Mutating an antibody against molybdopterin synthase sulfur carrier subunit

The target is the molybdopterin synthase sulfur carrier subunit from Panagrolaimidae, or possibly one domain of it: MTFEVHILLFGSARELAGNDRIKINVKPQTTTAEIVHEISEKYPILKEIAPHCVLAVGERYRHHHERLFLESSTEIALIPPISGG

The starting antibody Fv, with each chain numbered sequentially, is: VH: EVKLVESGGGLVQPGGSRKLSCAASGFTFSDYNMAWVRQAPGKGPEWVAFIDYDGDDTYYADTVTGRFTISRENAKNTLYLEMSSLRSEDTAMYYCAREDIKNNEPAGLAYWGQGTSVTVSS VL: DVVMTQTPLSLPVSLGDQASISCRSSQSLLDSDSSSLLHWYLQKPGQSPKLLIYKASNRASGVPDRFSGSGSGTDFTLKISRVEAEDLGVYFCSQADGFSYTFGGGTKLEIK

A model of the two together, with the target as the first chain:
Amino acid sequence: MTFEVHILLFGSARELAGNDRIKINVKPQTTTAEIVHEISEKYPILKEIAPHCVLAVGERYRHHHERLFLESSTEIALIPPISGG
Amino acid sequence: EVKLVESGGGLVQPGGSRKLSCAASGFTFSDYNMAWVRQAPGKGPEWVAFIDYDGDDTYYADTVTGRFTISRENAKNTLYLEMSSLRSEDTAMYYCAREDIKNNEPAGLAYWGQGTSVTVSS
Amino acid sequence: DVVMTQTPLSLPVSLGDQASISCRSSQSLLDSDSSSLLHWYLQKPGQSPKLLIYKASNRASGVPDRFSGSGSGTDFTLKISRVEAEDLGVYFCSQADGFSYTFGGGTKLEIK
């Protein structure tokens, strides 16, 4: 069973997508890696930066491969790293 | 009381096949993610396969991918492991385990069966 | 690929001693909540492993309060304040990573 969630975009992710949010379909149980993969598949413009972004879920930064428990009200943000050079 | 009982092990020749079963009782089986974990003699446990509560998603260790299939029949309270192309390194005690979730986080493999032994020998 | 390293491999004790067992993950999963993925098990001879501590520091049901877990990031410790005969066996740590689990090689708690 899947359902639609919104991903808030910040920084270079927002600039590349041309929007402050995108939509993806997710399962109730998933991982941060699976979310990043779905973003990359549905929005190829984000493919190069998404694996380097931090995912925030439920107001908490999440590590790679962390198990996520989602519902349609879950807040998700894709936060690019600060690029200093 | 939560109870998990594995069966279907035994002696098998290299290249052979086996299907393990795990009968669950004492809890609502369809509410829980399940795993198979094996333990070779004198070694630590090794996770083998994982299946979510409704059976839609399965995950495998690299050591068994393409050879093993985890499945479940929620109407029968039974977890399965189909093993093919068996090798000597698959020799182990095979345990069925229930994963608990607490506060929307994995809380470990909280219940294990007593195991069923698979020996792959020529 | 995560490797869980336990030390010591063997821990001889006298009954009533305090015991301390270490587990180190080869990679942190990158935040303060990586400790929520770490679990401890005890396996007595001839038995399957039993969950002892989940999410680094929480005792499973029926586990005596002489067991305590601590740590975060890559370094985790299990302590037994007063070892009893029923505590003897092999202790394993494990780390959940997505839908998979990785186990340490074990620490054998045994009588001197």
């Amino acid at each position: 069973m899947t359902f639609e969630v919104h991903i808030l975009l910040f920084g270079s992710a927002r600039e590349l997508a041309g929007n402050d949010r995108i939509k993806i379909n997710v399962k109730p149980q998933t991982t941060t890696a699976e979310i990043v993969h779905e973003i990359s598949e549905k929005y190829p413009i984000l493919k190069e930066i998404a694996p380097h972004c931090v995912l925030a879920v439920g107001e908490r930064y999440r590590h790679h491969h962390e198990r996520l428990f989602l519902e349609s009200s879950t807040e998700i943000a894709l936060i690019p790293p600060i690029s200093g050079g | 009381e939560v109870k998990l009982v594995e069966s279907g092990g035994g002696l098998v020749q290299p290249g052979g096949s086996r299907k393990l079963s795990c009968a669950a009782s004492g809890f609502t089986f369809s509410d829980y993610n399940m795993a198979w974990v094996r333990q070779a003699p004198g070694k630590g446990p090794e996770w083998v396969a994982f299946i979510d509560y409704d059976g839609d998603d399965t995950y495998y260790a690299d050591t068994v991918t393409g050879r093993f299939t985890i499945s479940r029949e929620n109407a029968k309270n039974t977890l399965y492991l189909e093993m093919s192309s068996l090798r000597s390194e698959d020799t182990a005690m095979y345990y069925c385990a229930r994963e608990d979730i607490k506060n929307n986080e994995p809380a470990g493999l909280a219940y294990w069966g007593q195991g069923t032994s698979v020996t792959v020998s020529s | 690929d995560v490797v869980m390293t336990q030390t010591p491999l063997s821990l001889p004790v006298s009954l009533g001693d305090q015991a301390s067992i270490s587990c180190r993950s080869s990679q942190s999963l990158l935040d303060s909540d990586s400790s929520s993925l770490l679990h401890w098990y005890l396996q007595k001879p001839g038995q399957s492993p039993k969950l002892l501590i989940y999410k680094a520091s929480n005792r499973a049901s029926g586990v005596p309060d002489r067991f305590s877990g601590s740590g975060s990031g890559t370094d985790f410790t299990l302590k037994i304040s007063r070892v009893e005969a029923e505590d003897l066996g092999v202790y394993f740590c494990s780390q959940a990573d997505g839908f998979s689990y990785t186990f340490g090689g074990g620490t054998k708690l045994e009588i001197k």

All structures and binding outcomes here are a model's predictions, and none comes from an assay.

What happens when heavy-chain Asp56, in CDR-H2, is mutated to Leu? The variant is inferior by the score, so the starting design remains the current lead. Asp56 only grazes the target's Met1, yet with Leu the antibody cannot be placed with confidence. So faint a contact does not explain the loss, though the site may prefer a polar group.

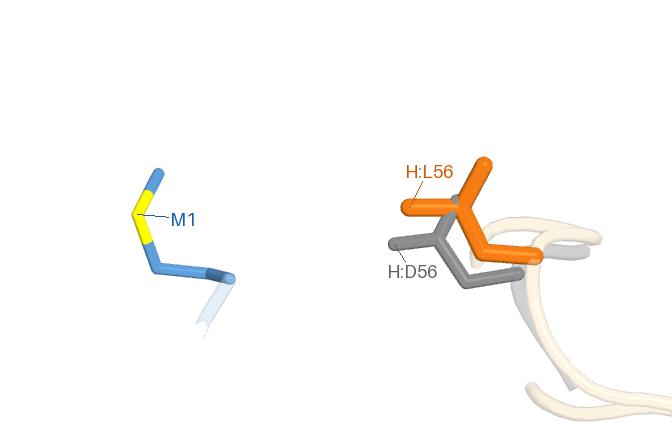
Heavy-chain Asp56 to Leu beside target Met1, with the old side chain gray, the new one orange and the target blue. These views use one predicted model apiece and draw its polar contacts as dashes; the discussion ignores those that don't recur across predictions.

How does light-chain Leu29 to Val, in CDR-L1, fare? It scores about level with the current lead and is not kept. Neither side chain touches the target steadily, which may be why the swap is tolerated. Light-chain Asp33 stops packing against target Arg60, at no evident cost.

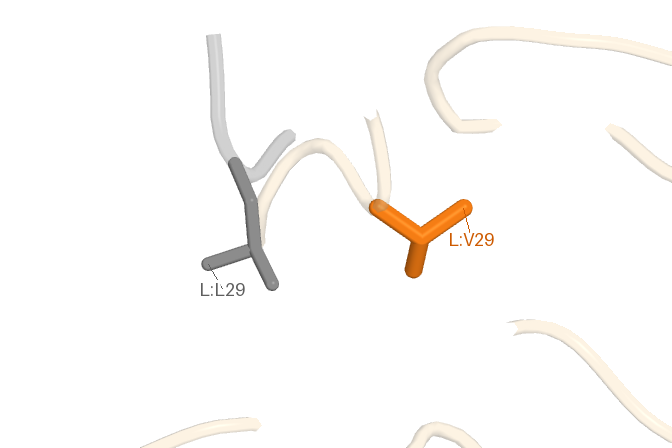
Light-chain Leu29 to Val, with no target residue near enough to draw.

What comes of light-chain Phe99 to Leu, in CDR-L3? By the score it is inferior, and Phe stays. The ring rests against the target's Thr30, Thr31 and Arg67, whereas the Leu variant has no reliable pose. Leu is also hydrophobic, so this patch probably needs the breadth of a flat ring.

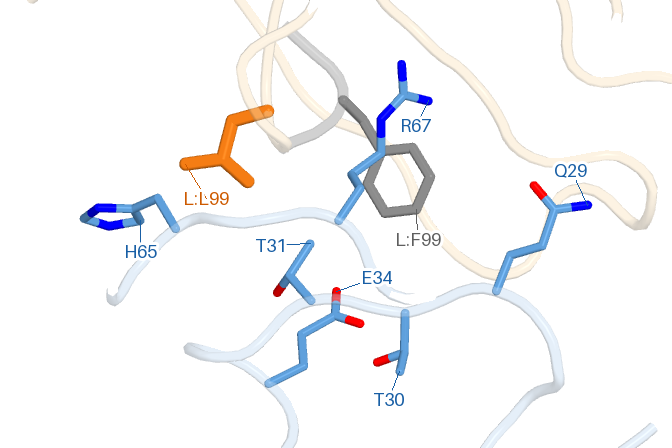
Light-chain Phe99 to Leu, with target residues including Thr30, Thr31 and Arg67.

Does light-chain Leu30 to Tyr, in CDR-L1, make a difference? The score is about the same, and the current lead stands. Leu hardly reaches the target's His63, while Tyr lies against it. However, light-chain Asp33 loses its packing and salt bridge with target Arg60, so gain and loss may cancel.

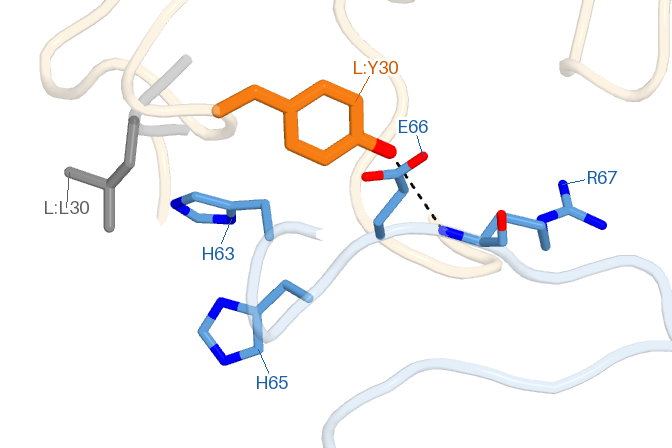
Light-chain Leu30 to Tyr near target His63, His65, Glu66 and Arg67.

What about the next residue along, light-chain Asp31 to Asn? This design is superior by the score and becomes the current lead. Asp31 holds a negative charge close to the target's negative Glu66. Asn, similar in size but neutral, settles against Glu66, probably because the repulsion is gone. Light-chain Ser32 also gains a hydrogen bond to that glutamate and contact with target Arg62, while heavy-chain Tyr59 now packs against target Glu34.

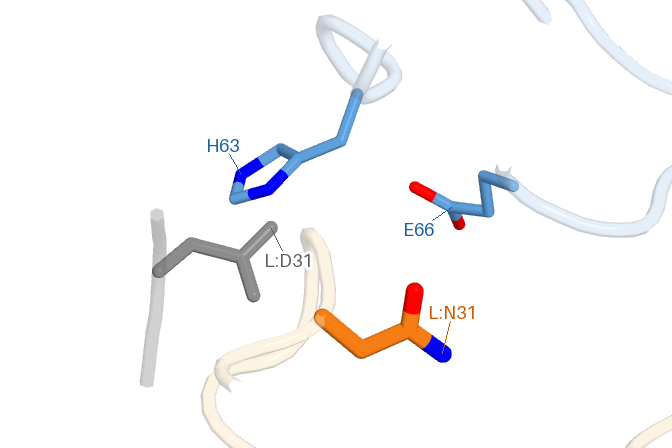
Light-chain Asp31 to Asn beside target His63 and Glu66.

How does the design respond to heavy-chain Glu99 to Trp, in CDR-H3? The result is far inferior by the score and is discarded. Glu99 forms a salt bridge with the target's Arg67, and with Trp no trustworthy complex emerges. The mutation removes the arginine's charge partner and adds a bulky ring, either of which could be responsible.

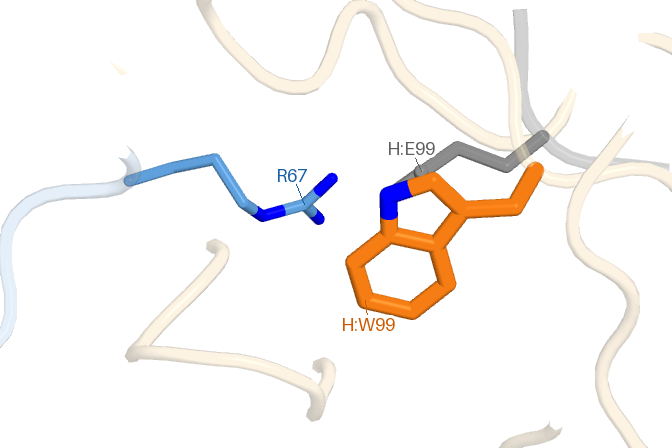
Heavy-chain Glu99 to Trp beside target Arg67.

Where does heavy-chain Phe50 to Tyr, in CDR-H2, leave the design? It is inferior by the score, so Phe is retained. Phe50 just brushes the target's Arg67, and the hydroxyl of Tyr adds a hydrogen bond to it. Meanwhile light-chain Asp97 loses its packing against target His65. The new bond may disturb an arrangement that already suits the arginine.

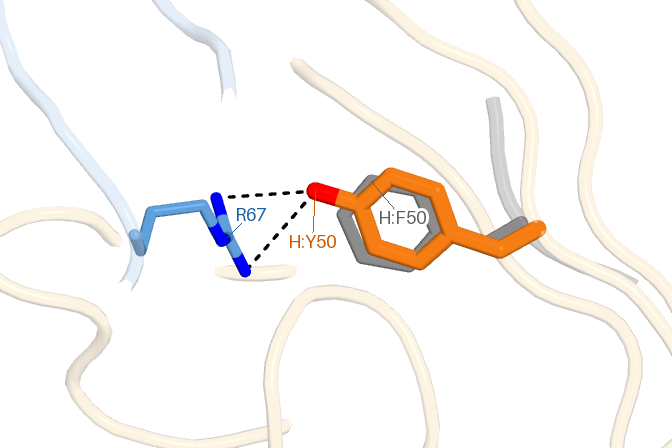
Heavy-chain Phe50 to Tyr next to target Arg67.

What does light-chain Gly98 to Thr do in CDR-L3? The score marks it as inferior, and it is dropped. The glycine backbone hydrogen-bonds to the target's Arg67 and to the backbone of target His65. Thr still bonds to both and leans on Arg67, and heavy-chain Tyr53 gains contact with target Gln29. But heavy-chain Asp54 and Tyr59 lose their hydrogen bonds to the target's Met1 backbone and Glu34, respectively, and heavy-chain Asp57 stops packing against target Lys27. A side chain here seems to shift how the whole antibody sits.

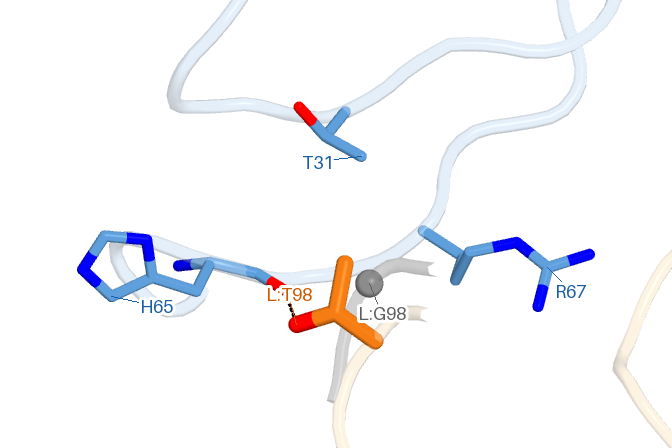
Light-chain Gly98 to Thr among target Thr31, His65 and Arg67.

How does a trial of light-chain Phe99 to Thr turn out? It is far inferior to the current lead by the score and is set aside. Phe99 now covers the target's Gln29, Thr30, Thr31 and Arg67, while the small, polar Thr leaves the pose uncertain. Together with the Leu result, this suggests that a large aromatic surface matters here.

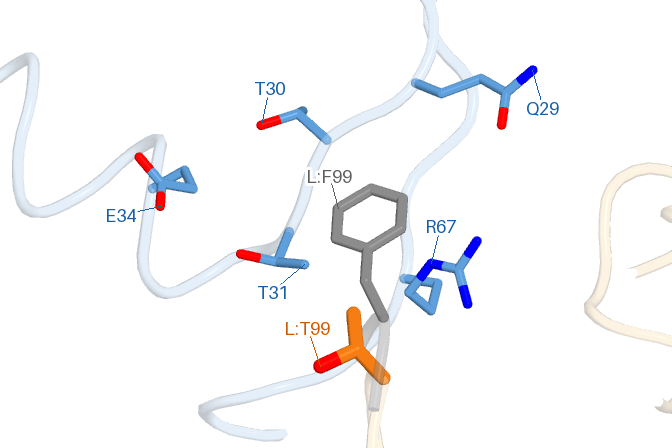
Light-chain Phe99 to Thr, with target Gln29, Thr30, Thr31, Glu34 and Arg67.

What follows from light-chain Ser32 to Ala, in CDR-L1? Ala is inferior by the score, and Ser stays. Ser32 touches the target's Arg62 and hydrogen-bonds to target Glu66 through both backbone and side chain. Ala only skims the target's Arg60 and Glu66, and light-chain Asn31, Asp33 and Asp97 all lose packing contacts. The hydroxyl appears to hold this loop against the target.

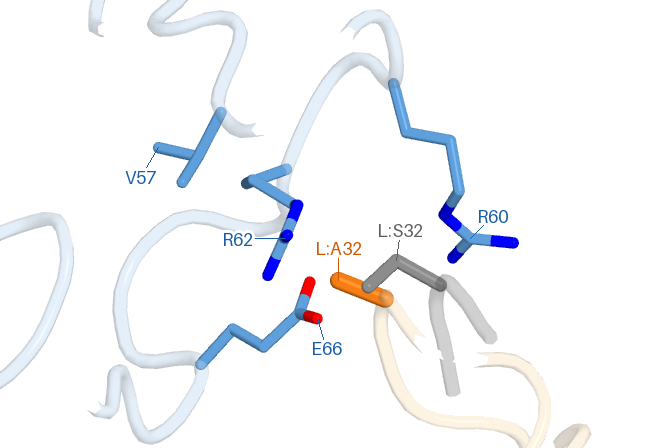
Light-chain Ser32 to Ala near target Val57, Arg60, Arg62 and Glu66.

And light-chain Asp33 to Pro, in the same loop? By the score this mutation is far inferior, so it is rejected. Asp33 lies against the target's Arg60, and the Pro variant finds no convincing placement. Since earlier trials lose that contact at little cost, the likelier cause is that proline's rigid ring and missing backbone NH distort the loop.

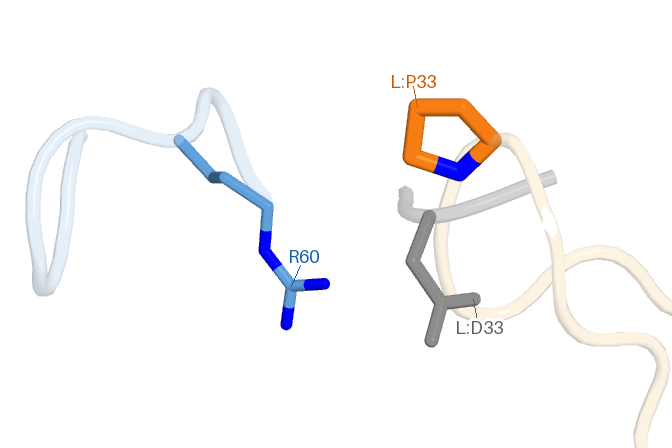
Light-chain Asp33 to Pro beside target Arg60.

What is the effect of light-chain Asp97 to Tyr, in CDR-L3? The two designs are roughly tied by the score, and Asp is kept. Asp97 both packs against and hydrogen-bonds to the target's His65, while Tyr retains only the packing. Neither the charge nor that bond seems essential, provided the histidine still has something to rest on.

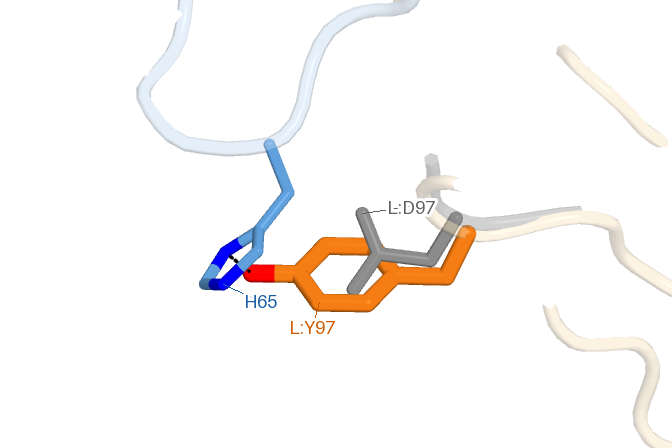
Light-chain Asp97 to Tyr beside target His65.

How does heavy-chain Asp57 to Ser, in CDR-H2, compare? It is superior by the score and joins light-chain Asn31 in the current lead. Asp57 has packing and a salt bridge with the target's Lys27, which Ser replaces with a hydrogen bond. These contacts alone do not explain the gain. One possibility is that Ser eases charge crowding with heavy-chain Asp54 and Asp56.

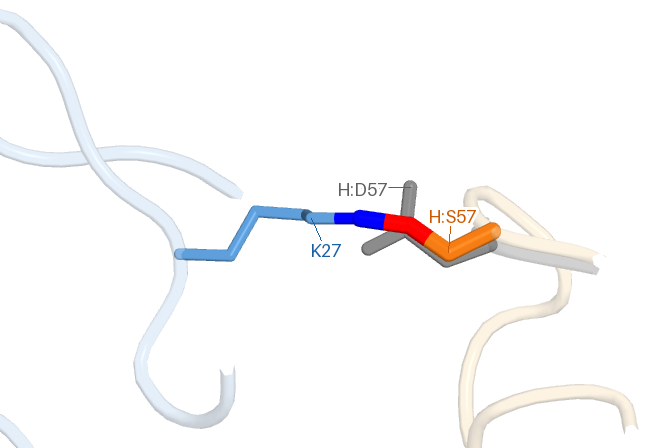
Heavy-chain Asp57 to Ser next to target Lys27.

What if that position changes again, heavy-chain Ser57 to Thr? Thr proves inferior by the score, so Ser is carried forward. Both residues hydrogen-bond to the target's Lys27, leaving the difference unexplained by contacts. The extra methyl group may fit the loop less comfortably.

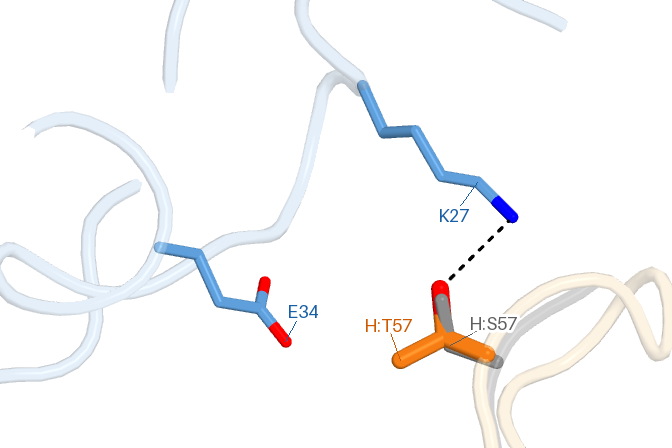
Heavy-chain Ser57 to Thr near target Lys27 and Glu34.

What does heavy-chain Glu99 to Tyr bring? It gives a design far inferior by the score, and the current lead holds. As with Trp, the salt bridge to the target's Arg67 is removed and no dependable pose remains. A neutral aromatic residue, even one with a hydroxyl, appears unable to stand in for the carboxylate.

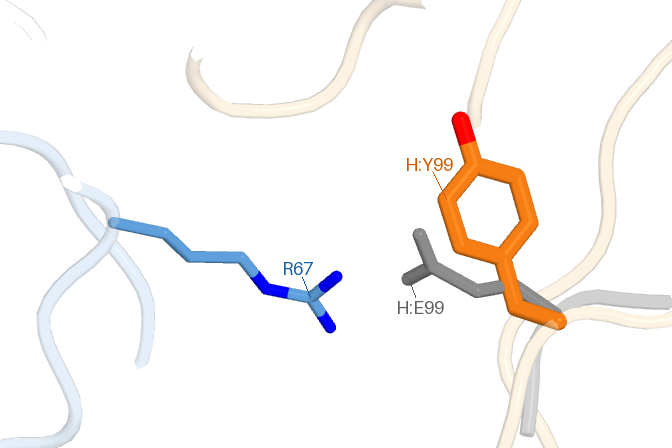
Heavy-chain Glu99 to Tyr beside target Arg67.

How does light-chain Asp97 to Leu perform? The score rates it far inferior, and it is not adopted. Asp97 sits against the target's His65, but Leu makes only glancing contact with target His63, His65 and Arg67. Light-chain Asn31 gains a backbone hydrogen bond to target Arg60, yet light-chain Ser32 loses hydrogen bonds to target Arg60 and Glu66, and heavy-chain Asp54 loses its bond to the target's Met1 backbone. Because neutral Tyr is tolerated here, a poor fit to the histidine is a likelier cause than the lost charge.

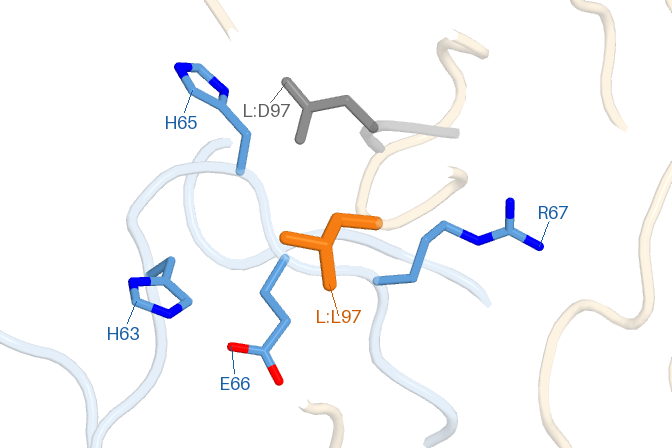
Light-chain Asp97 to Leu among target His63, His65, Glu66 and Arg67.

What results from light-chain Asp33 to Glu? Superior by the score, this variant becomes the current lead. Asp33 rests against the target's Arg60, and Glu keeps that contact while forming salt bridges with target Arg60 and Arg62. Its extra methylene probably brings the charge within reach of both. Light-chain Ser32 also switches a hydrogen bond from the target's Arg60 to its Arg62.

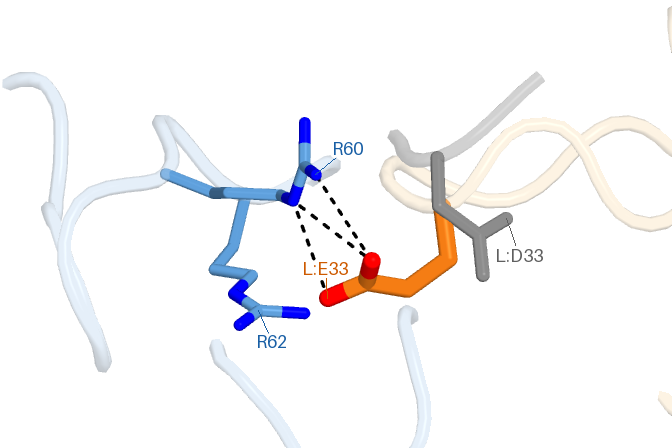
Light-chain Asp33 to Glu, with target Arg60 and Arg62.

The best design overall combines light-chain Asp31 to Asn, heavy-chain Asp57 to Ser and light-chain Asp33 to Glu. It is far superior to the start by the score, and its interface is predicted with moderate confidence.

Its sequence is: VH: EVKLVESGGGLVQPGGSRKLSCAASGFTFSDYNMAWVRQAPGKGPEWVAFIDYDGDSTYYADTVTGRFTISRENAKNTLYLEMSSLRSEDTAMYYCAREDIKNNEPAGLAYWGQGTSVTVSS VL: DVVMTQTPLSLPVSLGDQASISCRSSQSLLNSESSSLLHWYLQKPGQSPKLLIYKASNRASGVPDRFSGSGSGTDFTLKISRVEAEDLGVYFCSQADGFSYTFGGGTKLEIK

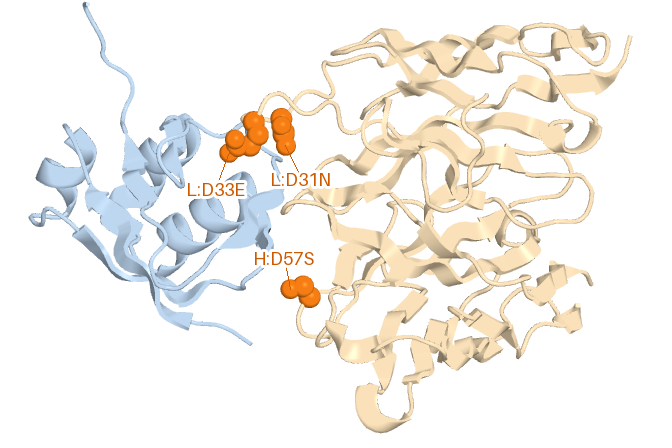
The final complex, with the target pale blue, the antibody pale orange and the mutated side chains as orange spheres.

The predictions favor a binder built around the target's Arg67. Heavy-chain Glu99 supplies the opposite charge, light-chain Gly98 offers backbone hydrogen bonds without bulk, and light-chain Phe99 spreads an aromatic ring from that arginine across target Gln29 to Thr31. Heavy-chain Ile101, Asn104 and Pro106 gather around target Phe69, while heavy-chain Asn33 and Tyr59 hydrogen-bond to target Gln29 and Glu34, though no trial tests these positions.

Facing the target's Arg60, Arg62 and Glu66, the favored light-chain pattern is a neutral amide at 31, a small hydroxyl at 32 and a long acidic side chain at 33. Light-chain position 97 does best with a residue that stays against target His65, as Asp and Tyr do. Near the target's Met1 and Lys27, the preference is for heavy-chain Asp56 and a small, polar Ser57.

The predictions disfavor a negative charge beside target Glu66, aromatic residues at heavy-chain 99, smaller replacements for light-chain Phe99, Pro at light-chain 33, and Leu at heavy-chain 56 or light-chain 97. They also argue against the additions tried at heavy-chain Phe50, heavy-chain Ser57 and light-chain Gly98, so a new contact is best weighed against what the rest of the interface gives up.